Biochemist: The target is a putative quinol monooxygenase from Shimia, possibly just one domain: MRETVVVSFSTDERDADHVASALKTLAARARNMPGCVSYAATTVEDDPSEFHIRQKWDNATSWTEYLNSEAHFDFQIAVFGMLSDLTISKQAPLRSSRTLCLALAS

The starting design is a 92-residue minibinder: MSEIEKLFKKGNSKEFLEVIFDILYKEINEVKKLAKEKGKETYEKKLERLKKALRDLYKKFKSAGKGDRVKIYFDLIELGFMIYKIKEKVEN

Here is the predicted structure of the unmutated complex.
């Protein structure tokens, strides 16, 4: 079953350009990974310091391998200490109306 | 962890954070030693990068005011999770 994952966070204004650059690199690497269907990072139009990462993976295993990848680790280190209000949501099957805001899972 | 609980009850956030820094430094070095013994150079390198992150965070902590310590605490928790993930990989 495909996994749809939305990651949201904000940064201090001073860190926004650095985080955006690091995220651009992560997105490019993630799109080339096995099982990545799509990977899109955006900012809120009126707030370039707020980020949303919309991801689709072939299955949970592919998403887990991404989380354990060198690309993901490099991103975690590059932006360490710069993220606030981090939320990770896995979309349930279409029959569920709940958006799951799970505790940080990585 | 019992030492952390004692300091948390006393409410001295600066002394509490010093203990957490010490625990994480010790844990990084222990896992790094194990990674070296098992020939897992990639994880050894990742732990060295985490050690640098911890050192940089400690510099922030030394100059931090009371209001900044909550953020530093959560950054330490994040480092702890990253160390734990690597430890599991090294042990298995």
């Amino acid at each position: 079953m495909r996994e749809t994952v939305v990651v949201s966070f904000s940064t201090d204004e001073r860190d926004a350009d650095h985080v955006a650059s690091a995220l651009k690199t992560l997105a490019a690497r993630a799109r080339n990974m096995p099982g990545c269907v799509s990977y899109a990072a955006t900012t809120v139009e009126d707030d370039p310091s707020e980020f949303h990462i919309r991801q689709k993976w072939d299955n949970a295993t592919s998403w887990t391998e991404y989380l354990n990848s060198e690309a993901h680790f490099d991103f975690q280190i590059a932006v360490f200490g710069m993220l606030s209000d981090l939320t990770i949501s896995k979309q349930a099957p279409l029959r569920s109306s709940r958006t799951l805001c799970l505790a940080l899972a990585s | 962890m019992s030492e952390i609980e004692k300091l948390f009850k006393k409410g001295n956030s600066k002394e509490f954070l010093e203990v957490i820094f010490d625990i994480l430094y010790k844990e990084i070095n222990e896992v790094k030693k194990l990674a070296k013994e098992k020939g897992k150079e990639t994880y050894e390198k990742k732990l060295e990068r985490l050690k640098k992150a911890l050192r940089d965070l400690y510099k922030k902590f030394k100059s931090a005011g009371k209001g900044d310590r909550v953020k530093i605490y959560f950054d330490l928790i994040e480092l702890g999770f990253m160390i734990y993930k690597i430890k599991e990989k090294v042990e298995n």

Where do they meet?

Structural biologist: The binder's third and fourth helices cover a mostly helical stretch of the target, where Phe73, Ile77 and the loop residue Phe80 offer hydrophobic surface beside the acidic Glu70 and Asp74. Every structure and outcome here is a computer prediction, with no laboratory measurement behind it.

Biochemist: Is M82L+I86A, in the binder's fourth helix, predicted to harm or help the complex?

Structural biologist: Help, so it becomes the working design. Leu82 keeps methionine's contacts with target Phe73 and Gln76 but loses Ile77. Ala86 rests against target Phe73, which isoleucine only grazed, and binder Lys46 gains a salt bridge to target Asp74. Shorter side chains may let the helix settle closer, though neither substitution is tested alone.

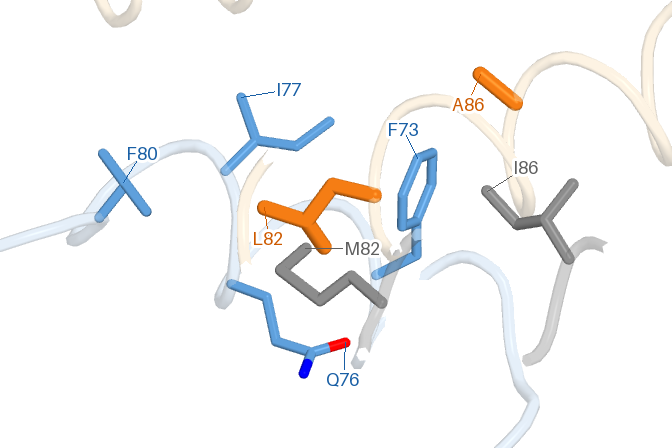
M82L+I86A near target Phe73, Gln76, Ile77 and Phe80, with old side chains gray, new ones orange and target residues blue. In every panel, a dashed line is a polar contact in that particular model; the text follows the consensus of the predictions, so the two can differ.

Biochemist: I need predicted binding at least as good as the working design's. Does L50E clear that bar?

Structural biologist: No, it falls far short, with no reliable placement on the target. Leu50, in the third helix, lies against target Ile77, and a carboxylate there probably pays to shed its water without finding a partner.

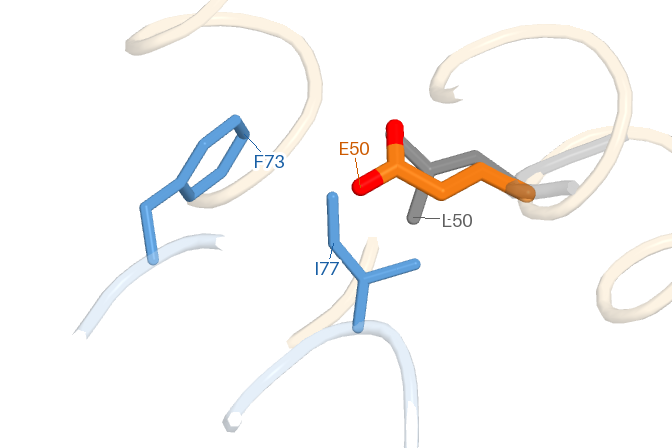
L50E overlaid on the earlier pose, near target Phe73 and Ile77.

Biochemist: Is R49A+L82F expected to bind worse than the working design?

Structural biologist: Yes, much worse, and its position is uncertain. Alanine removes the long chain that met target Ile77, while phenylalanine may crowd the space leucine filled beside target Phe73 and Gln76. Either could be responsible.

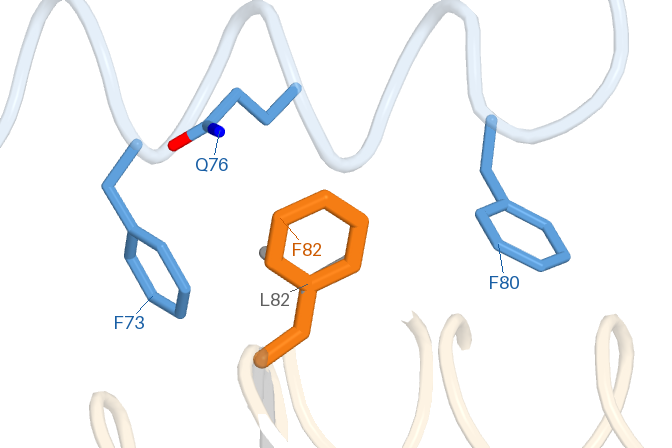
L82F overlaid on the earlier pose, near target Phe73, Gln76 and Phe80.

Biochemist: Does Y43W+A86M help or hurt the modelled complex?

Structural biologist: It hurts. Both positions still touch target Phe73, and Met86 also reaches Ile77, but binder Leu50 loses its hold on that isoleucine. The combined bulk may displace existing packing.

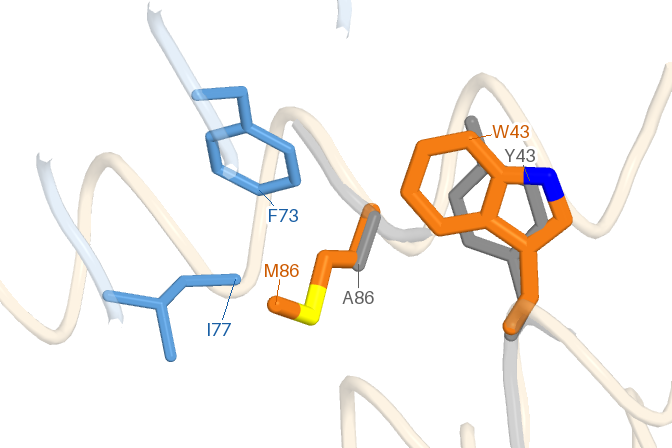
Y43W+A86M with target Phe73 and Ile77, the old binder overlaid on the new pose.

Biochemist: Does R49E at least match the working design in the prediction?

Structural biologist: Yes, it roughly matches it, and we keep arginine. Both side chains lean on target Ile77 despite their opposite charges, which suggests that the hydrocarbon stem makes this contact and the tip matters little.

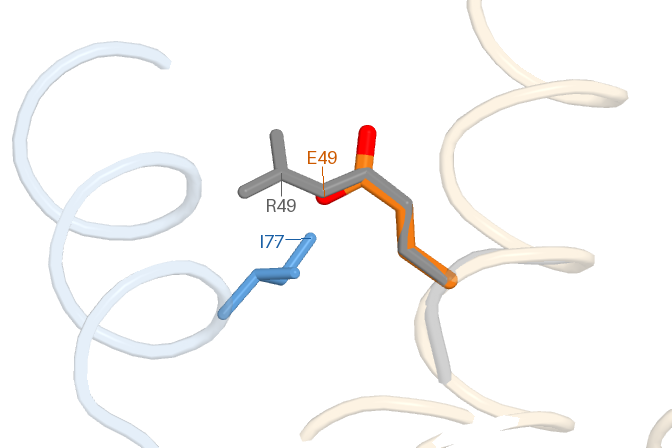
R49E beside target Ile77, the old binder overlaid on the new pose.

Biochemist: Is predicted binding weaker with D75Y+L79R?

Structural biologist: Yes, far weaker, with no dependable pose. In the fourth helix, Asp75 brushed target Phe80 and Leu79 sat against it. Replacing that hydrophobic contact with a charge is a plausible cause, but so is tyrosine's bulk.

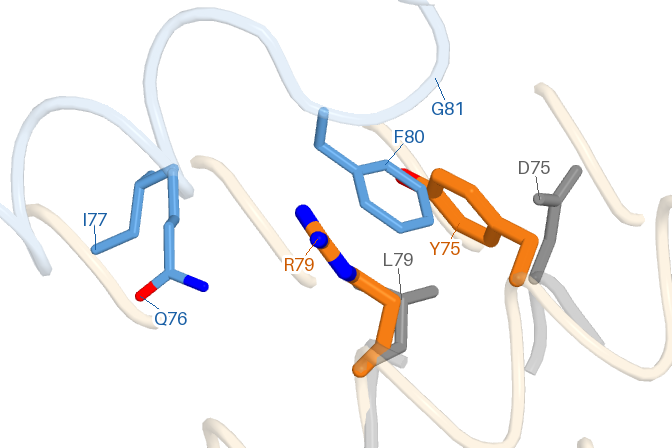
D75Y+L79R overlaid on the earlier pose, near target Gln76, Ile77, Phe80 and Gly81.

Biochemist: Is D75E+E78P expected to be helpful or harmful?

Structural biologist: Harmful, and the binder can't be placed with confidence. Glu78 lay against target Phe80, which Asp75 just skimmed. Proline lacks the amide hydrogen a helix needs, so distortion is my guess, although the longer acid at 75 may contribute.

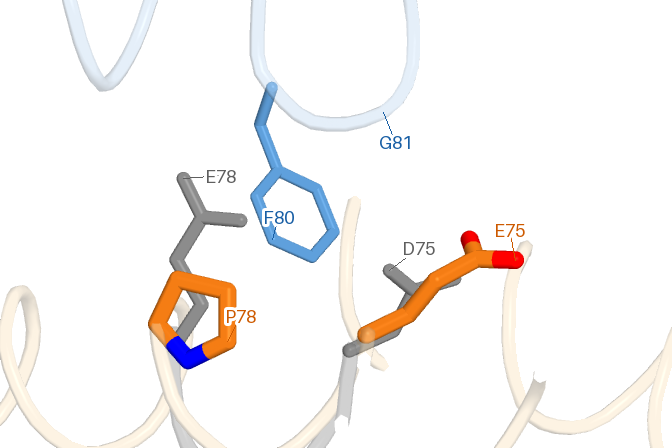
D75E+E78P overlaid on the earlier pose, near target Phe80 and Gly81.

Biochemist: Does A53L hold up to the working design in predicted binding?

Structural biologist: Yes, it surpasses it and is carried forward. Alanine already touched target Phe80 from the third helix, and leucine probably covers more of the ring. Farther away, binder Lys85 gains a hydrogen bond to the backbone of target Leu67.

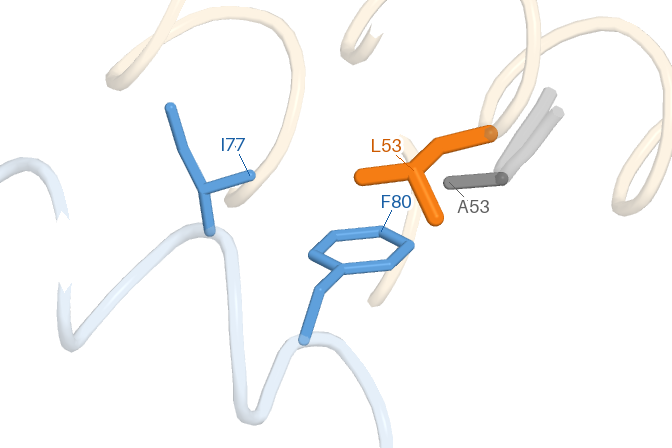
A53L beside target Ile77 and Phe80.

Biochemist: Is the K85Y variant predicted to bind worse?

Structural biologist: No, better, so it becomes the working design. Lysine, late in the fourth helix, touched target Phe73 and hydrogen-bonded to Gln76 and the Leu67 backbone. Tyrosine lies against target Asn68 and Phe73 and hydrogen-bonds to the backbone of Asn68, Ser69 and Glu70. A rigid ring with a polar tip seems to suit this spot, even though binder Tyr43 and Lys46 give up some packing.

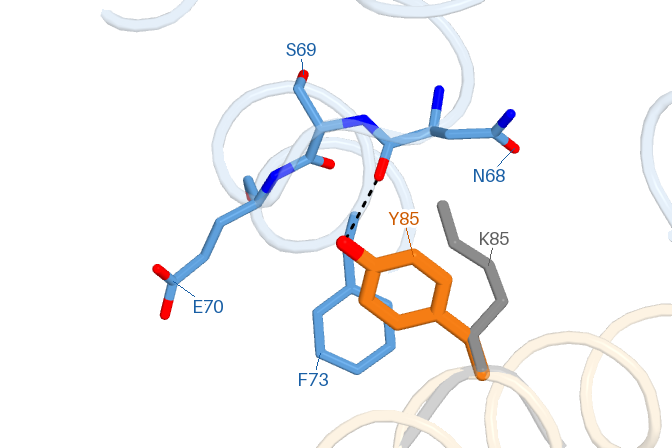
K85Y with target Asn68, Ser69, Glu70 and Phe73, the old binder overlaid on the new pose.

Biochemist: Does K89F, a turn farther along, harm or help in the prediction?

Structural biologist: It harms the complex greatly. Lysine had no consistent partner, whereas phenylalanine meets target Asn68. However, the binder shifts and Tyr85 loses its hydrogen bond to the target's Glu70 backbone, so the new contact may come at the expense of a better arrangement.

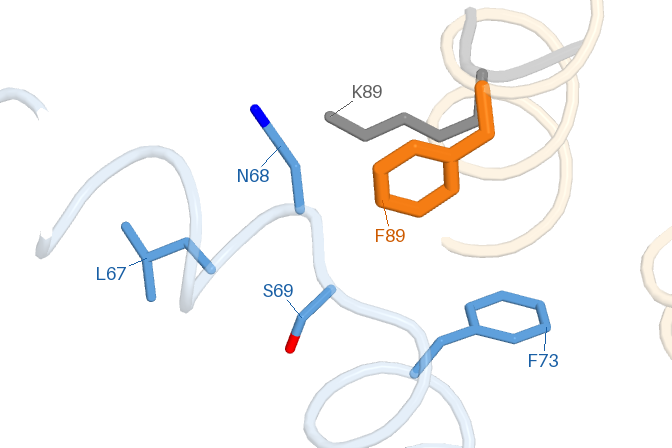
K89F with target Leu67, Asn68, Ser69 and Phe73, the old binder overlaid on the new pose.

Biochemist: Is M1S+E18K computed to be at least as good as the working design?

Structural biologist: Yes, about equal, and it isn't adopted. Neither the binder's first residue nor position 18, in its second helix, engages the target consistently before or after, which fits the lack of effect.

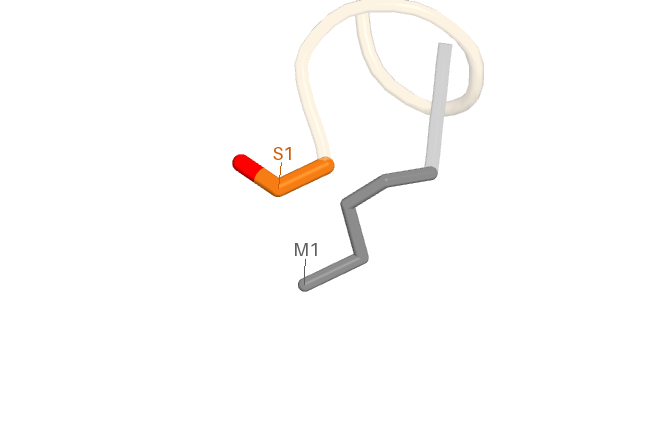
M1S, with no target residue near enough to draw.

Biochemist: Does Y85M weaken predicted binding?

Structural biologist: Yes, greatly. Methionine still touches target Phe73 but loses the Asn68 packing and the backbone hydrogen bonds. Binder Lys89 picks up a bond to the target's Asn68 backbone and Lys46 touches its Glu70, apparently without compensating.

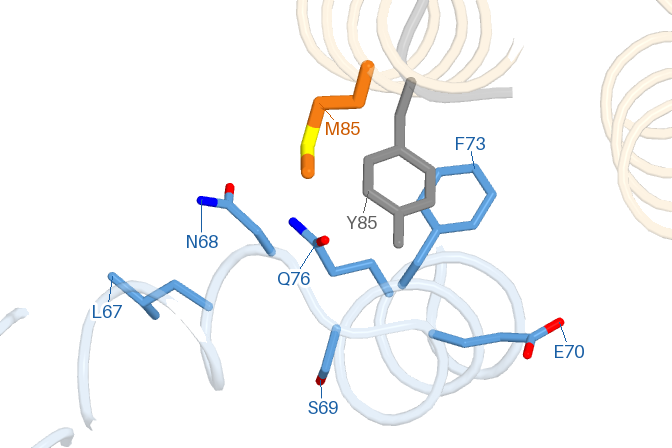
Y85M among target Leu67, Asn68, Ser69, Glu70, Phe73 and Gln76.

Biochemist: Is E78Q+Y85Q helpful or harmful to the modelled complex?

Structural biologist: Harmful. Gln78 meets target Phe80 as glutamate did. Gln85 touches target Phe73 and hydrogen-bonds to Gln76 instead of the backbone tyrosine reached. That exchange is the likelier cause, though the pairing leaves it open.

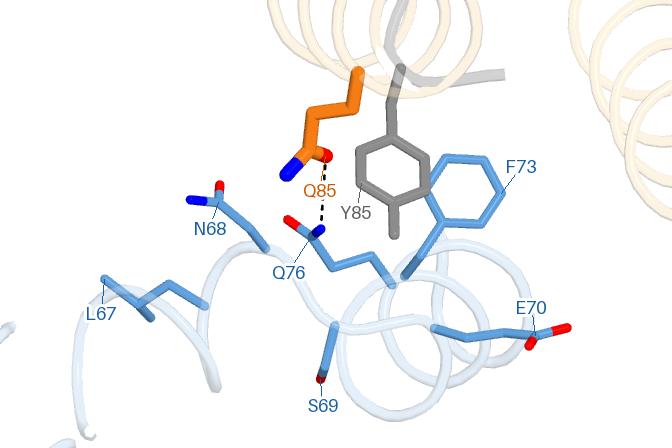
Y85Q among target Leu67, Asn68, Ser69, Glu70, Phe73 and Gln76.

Biochemist: Does Y85L meet the working design's standard in the prediction?

Structural biologist: No, it falls well below it. Leucine keeps the contact with target Phe73, but its side chain is shorter and cannot hydrogen-bond to the target backbone. Hydrophobicity alone seems insufficient here.

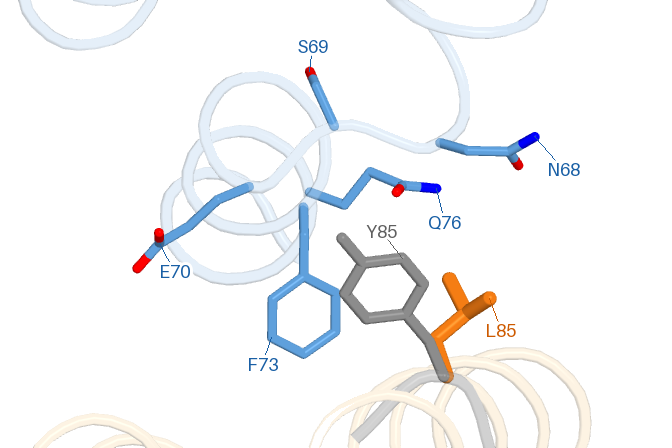
Y85L near target Asn68, Ser69, Glu70, Phe73 and Gln76.

Biochemist: Is L79I+A86W expected to bind less well?

Structural biologist: Yes, far less well, with no trustworthy pose. Isoleucine branches close to the backbone and may fit target Phe80 differently from leucine. Tryptophan may be too large where alanine now just grazes target Phe73. I can't separate the two effects.

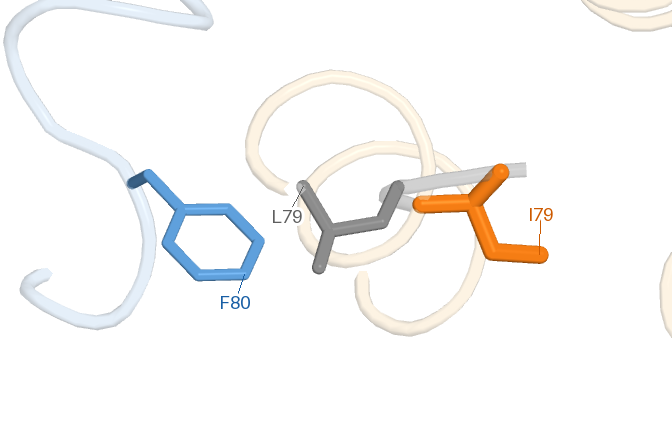
L79I overlaid on the earlier pose, beside target Phe80.

Biochemist: Is R49L+L53V predicted to help or harm?

Structural biologist: Harm. Leu49 still meets target Ile77 and Val53 still meets Phe80. Binder Leu82 gains contact with that ring, while Tyr85 loses its bond to the target's Ser69 backbone. Valine may cover the ring less well, but these contacts don't settle the cause.

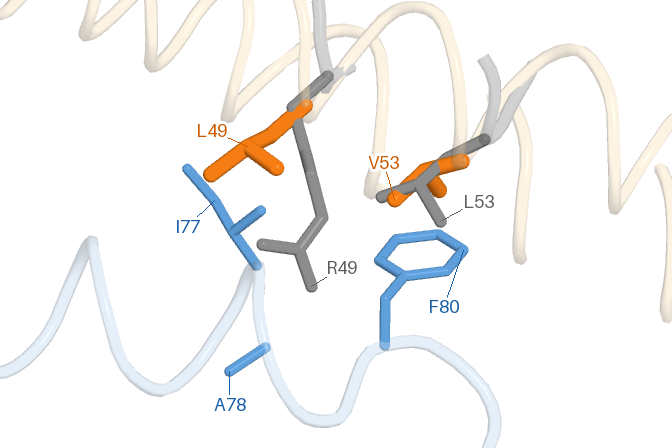
R49L+L53V near target Ile77, Ala78 and Phe80.

Biochemist: Does Y85E equal or beat the working design in predicted binding?

Structural biologist: No, it falls far short. Glutamate loses tyrosine's packing and hydrogen bonds and only skims target Gln76, while binder Leu50 comes off target Ile77. A negative charge is probably unwelcome near backbone carbonyls and the target's Glu70.

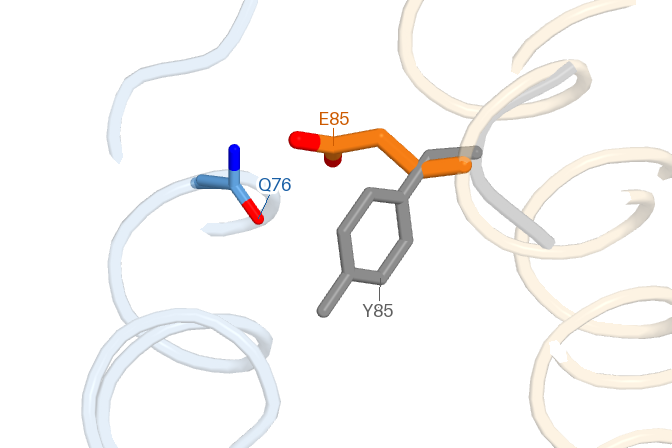
Y85E beside target Gln76, the old binder overlaid on the new pose.

Biochemist: Is D75N+L79M expected to bind worse than the working design?

Structural biologist: No, better, and we keep it. Met79 takes over leucine's contact with target Phe80. Asn75 touches that ring more lightly than aspartate did and brushes target Gly81, while binder Leu57 and Leu82 now reach the ring too. A flexible methionine and the removal of a charge may let the helices close around it, but the credit belongs to the pair.

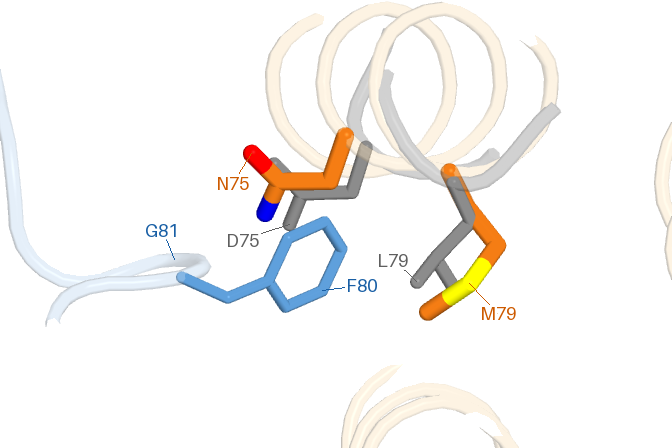
D75N+L79M beside target Phe80 and Gly81.

Biochemist: Which design comes out best overall?

Structural biologist: That one, combining A53L+D75N+L79M+M82L+K85Y+I86A. It is predicted to bind far better than the starting design, with a confidently modelled interface.

Its sequence is: MSEIEKLFKKGNSKEFLEVIFDILYKEINEVKKLAKEKGKETYEKKLERLKKLLRDLYKKFKSAGKGDRVKIYFNLIEMGFLIYYAKEKVEN

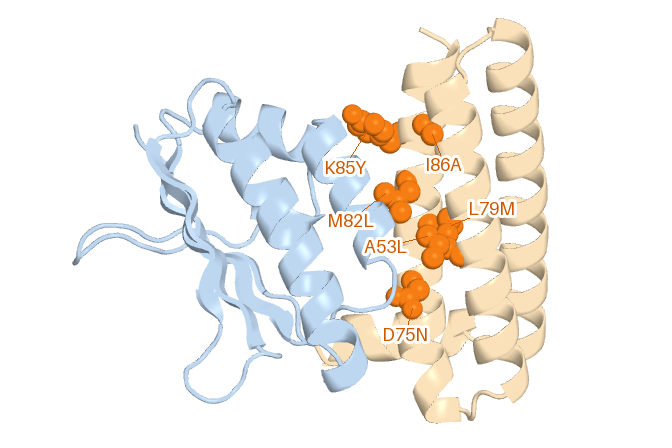
The final complex, with the target pale blue, the binder pale orange and side chains that differ from the start as orange spheres.

Biochemist: So what does this target want from a binder?

Structural biologist: The predictions favor hydrophobic cover for target Phe80, supplied by binder Leu53, Leu57, Met79, Leu82 and the stem of Glu78. Leu82 also reaches target Phe73 and Gln76. Target Ile77 is covered by binder Leu50 and by position 49, where arginine and glutamate serve about equally. Binder Lys46 lies against target Phe73 and forms salt bridges with Glu70 and Asp74.

At binder position 85, they favor tyrosine over every alternative tried, probably because it combines ring packing on target Asn68 and Phe73 with hydrogen bonds to the nearby backbone. They disfavor glutamate at binder positions 50 and 85 and phenylalanine at 89. More tentatively, since the evidence comes from paired substitutions, they favor keeping 86 small and avoiding proline at 78, arginine at 79 and an aromatic ring at 82.